# Fitting a nanobody to a muconolactone isomerase domain

The target is a muconolactone isomerase domain-containing protein from Bacteroidota. Its binding site combines a helical surface, an adjoining strand and nearby loops.

Target sequence: MSEFLLNSELLDAKGKDFMQLVSNQRTYIDEMIMDGKVTSYAISIDRTKLWAVIVAQSESDAVNIIANFPIIDYMQFELHELLFHNSAQDLVSHISLN

Starting nanobody (VHH, 116 residues): EVQLVESGGGQVETGGSLRLSCQASGSLDDFVLFAWFRQRPGKEREFVATITTKRGFTTYGSSVKGRFTISRDNAKSTVYLQMNSLKPEDTAVYYCYAHRRGSRSWGQGTQVTVSS

Computed backbone of the complex, before any changes:
Amino acid sequence: MSEFLLNSELLDAKGKDFMQLVSNQRTYIDEMIMDGKVTSYAISIDRTKLWAVIVAQSESDAVNIIANFPIIDYMQFELHELLFHNSAQDLVSHISLN
Amino acid sequence: EVQLVESGGGQVETGGSLRLSCQASGSLDDFVLFAWFRQRPGKEREFVATITTKRGFTTYGSSVKGRFTISRDNAKSTVYLQMNSLKPEDTAVYYCYAHRRGSRSWGQGTQVTVSS
């Protein structure tokens, strides 16, 4: 398993068509987080940027996860394979298991 | 089942250009995204470019940005990859990728060889 940084811009992410997808996007991301396929997810306050960390066996599997985003049609993105990814949430989880 | 057939591969010298084609057996509008991937010798398959179907937004891998262009022709059910300023590092099998909700399809690949 590898980790991939999703660095994306949201373009034309406004109006009724986009807003109808927001609930579906939230549901999909919650499912991916519960499945361990997404470990970080963030959107900028002006909704022009979206960042995520994707867990997948390959870059093509990572693209498959991203292509299933309900809002994919509003995104331009870059993927970067990560050497590592540390977060405060991971540290808290390790402490709790001890 | 959708079939994807790549063509346009071949041998070219450094600095040259090639255009790859990927013809789908059905309408391109049935998909949410098309992409090109490549597999260089001894490497895993890597992302090259994507185009979203409805809005046409494009994304490129960092090693090809500015040199490669993905496009589509709905009337011909075809996705293209224009490859300019080719380098030996671009030598790979290039694969067409199409994504429907819940499924993905791959072509069989076309070889691109860039000689010094």

Numbering runs sequentially along each chain and follows no antibody scheme. All structures and outcomes here are computed predictions, untested by experiment. Each mutant is made from, and compared with, the current lead, initially the starting nanobody.

## CDR2 and CDR3 against the strand and helices

Is the T52Q, R104E mutant a poorer binder than the starting nanobody?

Prediction: No, it is a far better binder, and becomes the current lead.

In CDR2, T52 touches target I72 and hydrogen-bonds to D73. The longer Q52 instead bonds to the backbone of target I72 and M75. In CDR3, R104E gives up a salt bridge to target D61 and a hydrogen bond to S60. Glutamine's reach plausibly explains the gain, but neither mutation is tested alone.

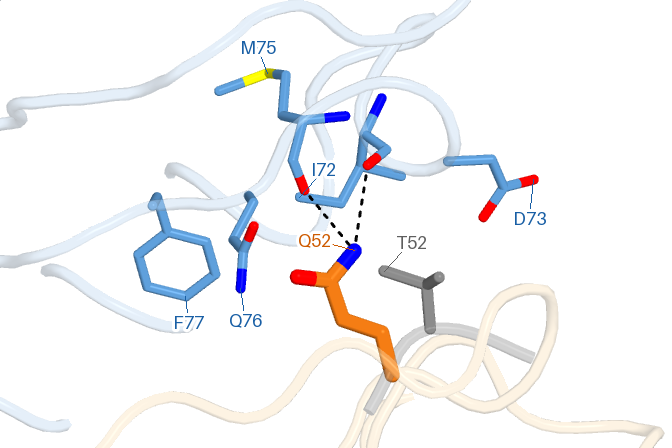
T52Q beside target I72, D73 and M75, with the old side chain gray, the new one orange and target residues blue. The close-ups each come from a single predicted structure, whose polar contacts are dashed; some don't hold up in repeat predictions, and the text doesn't count them.

What do R55Y and H99Y together do to affinity?

Prediction: They lower it, and neither is kept.

In CDR2, R55 forms a salt bridge with target D12 and bonds to the backbone of L11 and D73, whereas tyrosine offers only packing. In CDR3, Y99 keeps histidine's hydrogen bond to target N68 but loses the one to N64. The lost polar contacts may outweigh gains elsewhere.

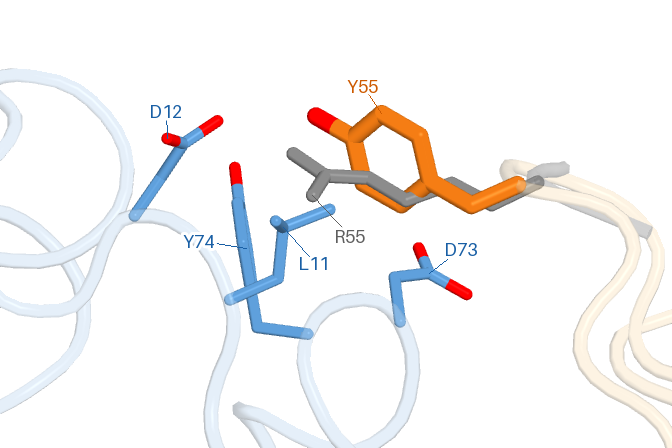
R55Y with target L11, D12, D73 and Y74.

Is the pair F57Y and H99L affinity-enhancing, affinity-reducing or affinity-neutral?

Prediction: Strongly affinity-reducing, so the lead stands.

In the lead, CDR2's F57 rests on target L11, M75 and Q76, while H99 bonds to target N64 and N68. The mutant cannot be placed reliably on the target, so contacts cannot show which mutation is responsible.

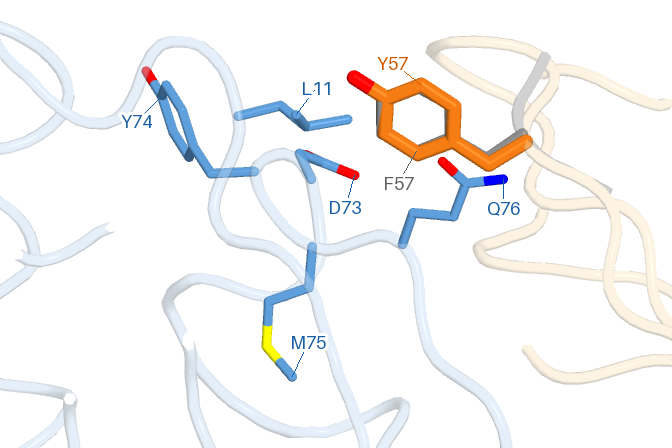
F57Y with target L11, M75 and Q76.

Gain, loss or no change from H99V?

Prediction: Gain. This mutant becomes the current lead.

Valine gives up the hydrogen bonds to target N64 and N68 but stays against A67. Binder V32 now also touches A67, and binder L33 and T59 gain contact with target F77 and E78, respectively. A compact nonpolar side chain may let the surfaces settle closer.

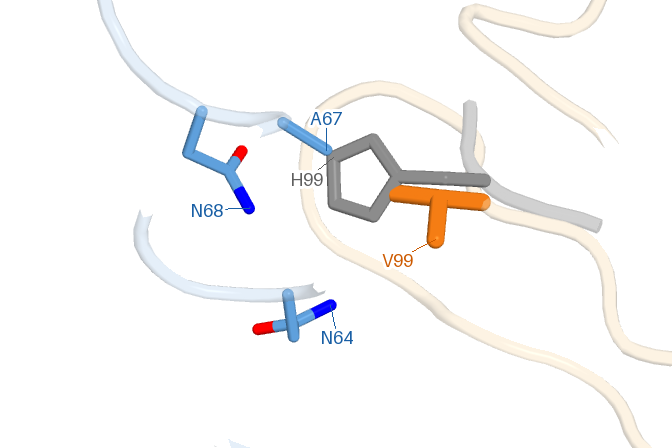
H99V with target N64, A67 and N68.

Is binding lost with F57W and R100F?

Prediction: Yes, binding declines, and both are dropped.

W57 adds target Y74 to phenylalanine's contacts, but hydrogen bonds from binder F47 to target E59 and binder R55 to target L11 disappear. In CDR3, R100 only grazes target N68, and F100 has no lasting contact. The bulkier tryptophan may displace its neighbours, though its effect is not isolated.

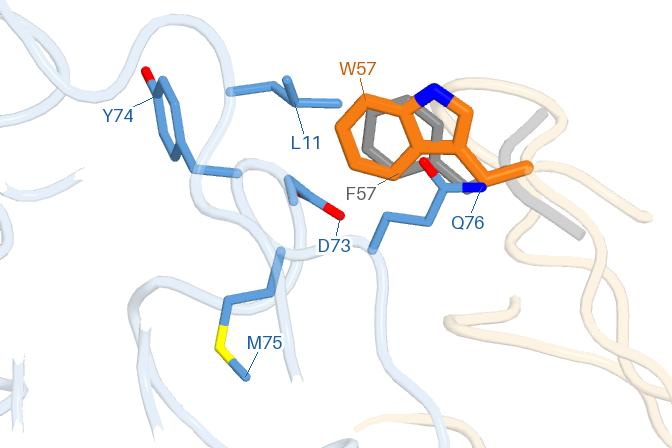
F57W with target L11, Y74, M75 and Q76.

True or false: F34V with R100E makes the nanobody a weaker binder?

Prediction: False; binding barely shifts, and the lead stays.

CDR1 position 34 makes no sustained target contact with either side chain, and E100 brushes target N68 as arginine does. Both positions appear peripheral to binding.

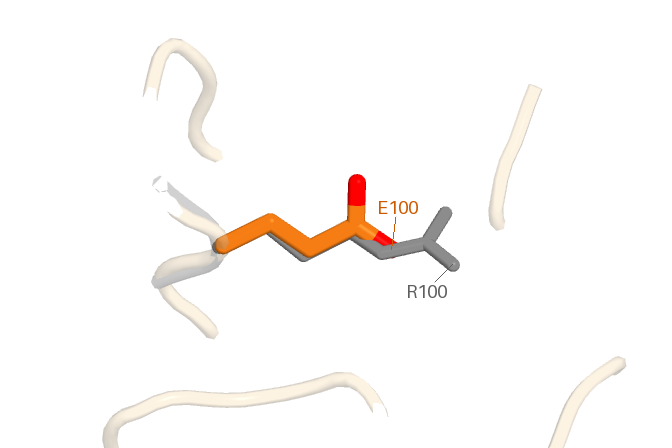
R100E, with no target residue close enough to draw.

## CDR2 along the target strand

Is the F57I mutant a poorer binder than the current lead?

Prediction: No, it is roughly equivalent. F57 stays.

Isoleucine still touches target L11 and Q76 but not M75. Nearby, binder R55 loses its bond to L11, while binder K54 gains a salt bridge to target D73. Hydrophobic packing seems sufficient at 57, even without a ring.

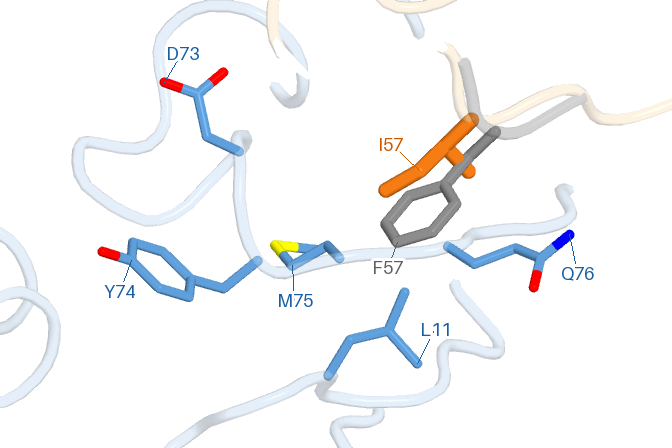
F57I with target L11, M75 and Q76.

What does T53V do to affinity?

Prediction: Nothing meaningful; affinity holds steady, and T53 stays.

Neither side chain at this CDR2 position engages the target consistently, which probably explains why swapping a hydroxyl for a methyl matters little.

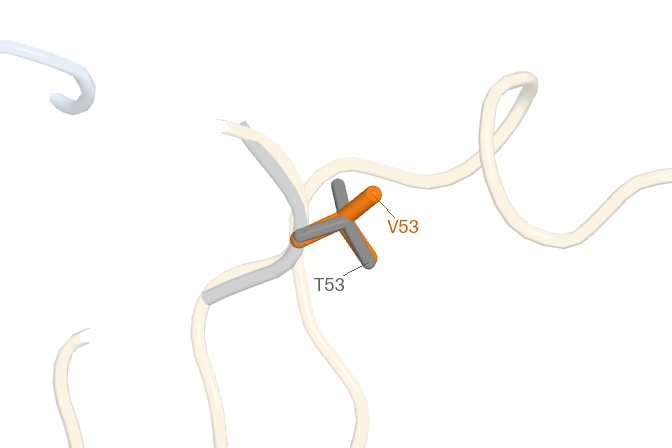
T53V, with no target residue near enough to show.

Does Q52L enhance affinity, reduce it or leave it alone?

Prediction: It reduces affinity sharply and is discarded.

Q52 bonds to the backbone of target I72 and M75 and lies against F77. Leucine merely touches I72, and binder L33 also loses contact with F77. This single mutation suggests that the amide's hydrogen bonds anchor CDR2.

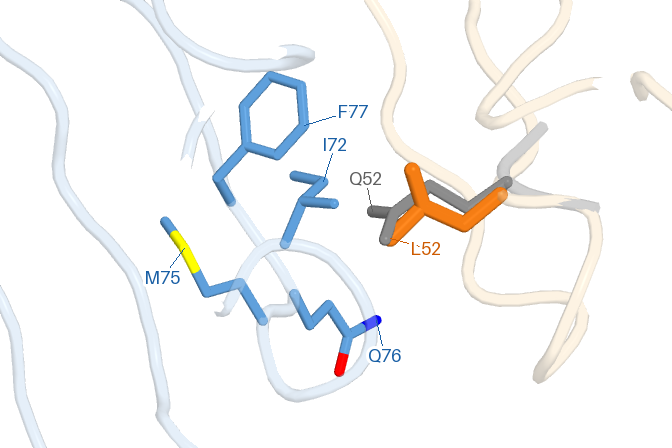
Q52L with target I72, M75 and F77.

Gain, loss or no change from T59S with R101K?

Prediction: Essentially no change, so neither is carried forward.

In CDR2, serine preserves threonine's hydrogen bond to the backbone of target F77, though packing against F77 and E78 goes. In CDR3, lysine preserves arginine's bond to the backbone of target F69. Keeping these bonds may be enough.

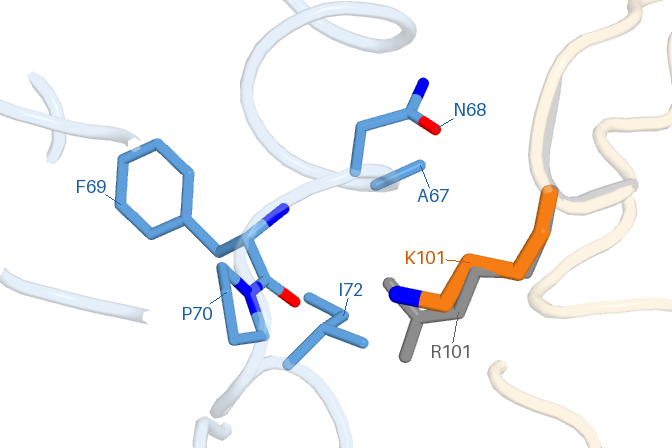
R101K with target N68, F69 and P70.

## CDR1 and the hydrophobic patch

Is binding lost with L33F and Y97T?

Prediction: Yes, binding declines steeply, and the lead stands.

CDR1's L33 nestles against target V63, A67 and F77, while CDR3's Y97 bonds to the backbone of target S60. The mutant has no dependable modelled arrangement. Phenylalanine might crowd the patch, or threonine might fall short of S60, but the two effects cannot be separated.

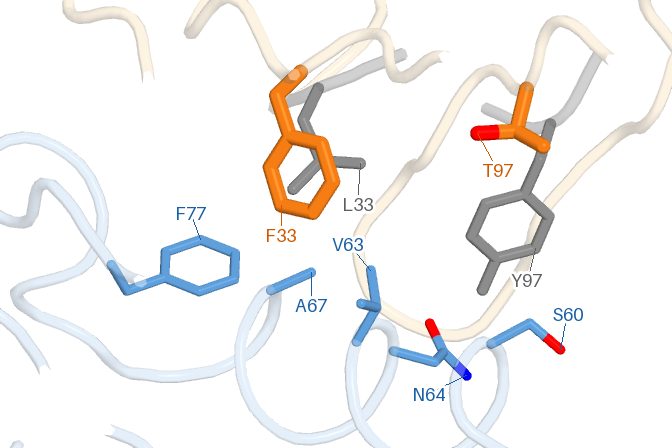
L33F and Y97T with target S60, V63, A67 and F77.

True or false: L33T weakens binding?

Prediction: True, it becomes much weaker. L33 stays.

The shorter, more polar threonine only skims target V63 and A67 and no longer reaches F77. Despite new contacts from binder Y97 and R101, this patch seems to need leucine's nonpolar bulk.

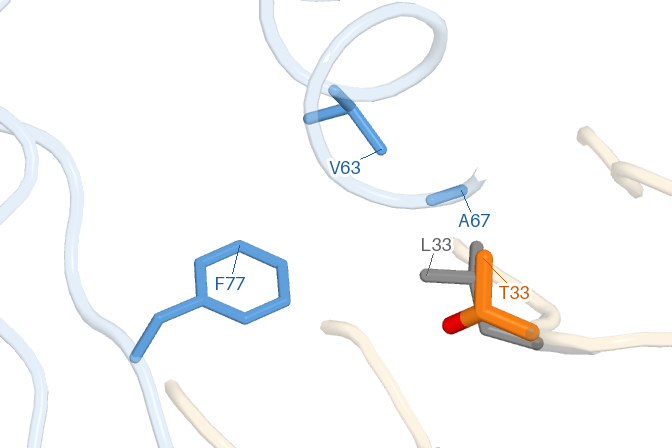
L33T with target V63, A67 and F77.

## CDR2 and CDR3 around the patch

Is the F57H mutant a poorer binder than the current lead?

Prediction: Yes, a poorer binder, and it is set aside.

Histidine retains contact with target Q76 but leaves L11 and M75, and binder F47, Q52 and R55 lose hydrogen bonds. Since isoleucine is tolerated, histidine's polarity is a likely cause.

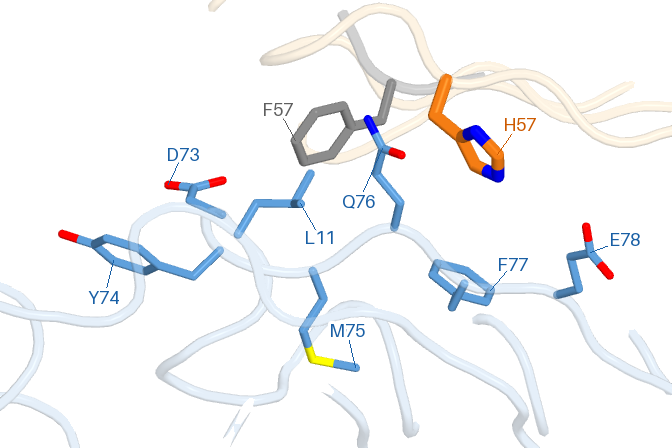
F57H with target L11, M75 and Q76.

What do K54R and R101Y do to affinity?

Prediction: They lower it, so the lead is unchanged.

In CDR2, R54 keeps lysine's contact with target D73 and adds a salt bridge. Y101 loses arginine's bond to the backbone of target F69 and finds no stable replacement. That loss is the likelier cause, though neither mutation is tested separately.

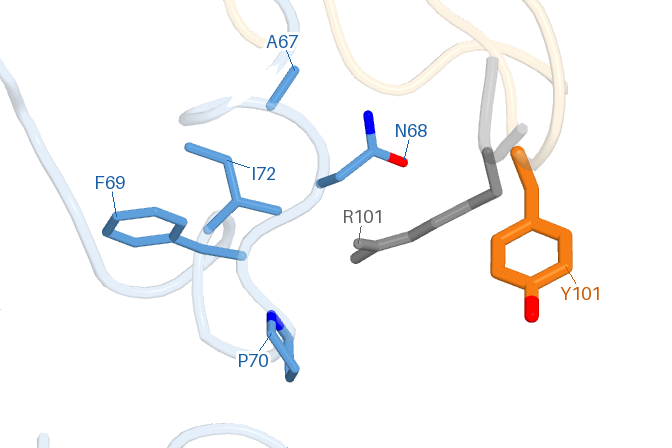
R101Y with target N68, F69 and P70.

Is V99R affinity-enhancing, affinity-reducing or affinity-neutral?

Prediction: Strongly affinity-reducing. V99 stays.

Valine sits against target A67, whereas the arginine mutant yields no trustworthy complex. A long, charged side chain probably fits badly against this small nonpolar spot.

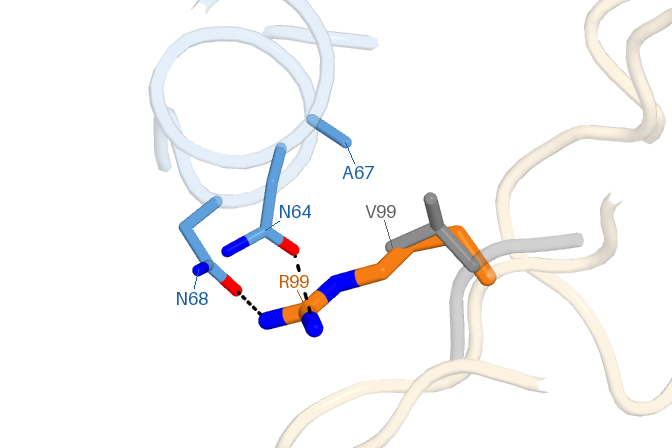
V99R with target N64, A67 and N68.

Gain, loss or no change from K54E?

Prediction: Loss, so K54 stays.

Glutamate touches target D73 as lysine does, but brings two negative charges together. The backbone bond from binder F47 to target E59 also disappears. Charge repulsion is the simplest inference.

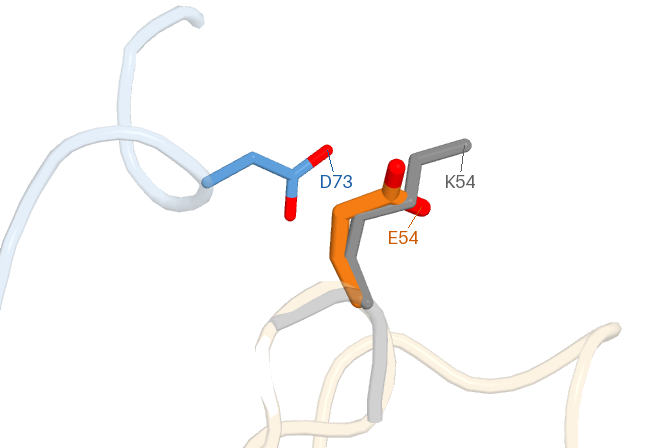
K54E with target D73.

## The whole interface

The best design carries T52Q, H99V and R104E. It is predicted to bind far better than the starting nanobody, with a confidently modelled interface.

Final sequence: EVQLVESGGGQVETGGSLRLSCQASGSLDDFVLFAWFRQRPGKEREFVATIQTKRGFTTYGSSVKGRFTISRDNAKSTVYLQMNSLKPEDTAVYYCYAVRRGSESWGQGTQVTVSS

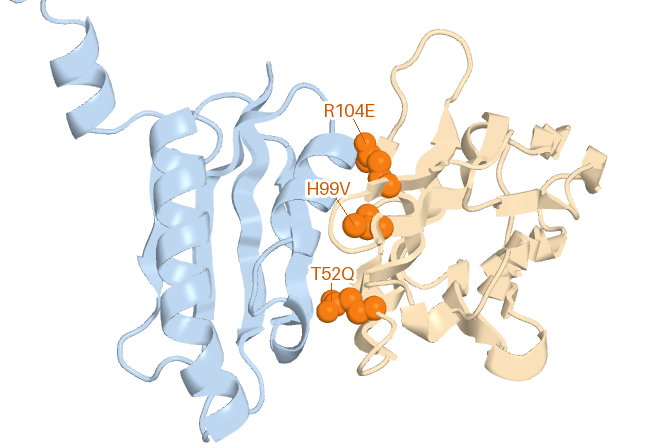
The final complex, with the target pale blue, the binder pale orange and side chains that differ from the start as orange spheres.

The predictions favor a binder that combines hydrogen bonds to the target backbone with closely fitted nonpolar side chains. The clearest preferences are glutamine at binder position 52, reaching target I72 and M75; leucine at 33, covering target V63, A67 and F77; and compact valine at 99, against target A67. Position 57 accepts phenylalanine or isoleucine.

Paired mutations suggest, less firmly, keeping arginine at 55 beside target D12, a hydroxyl at 59, tyrosine at 97, and arginine or lysine at 101. Binder positions 34, 53 and 100 tolerate some change.

The predictions argue against leucine at 52, a small polar residue at 33, histidine at 57, and negative charge at 54 beside target D73. Larger side chains also look risky at 57 and 99, although only arginine at 99 shows this as a single mutation.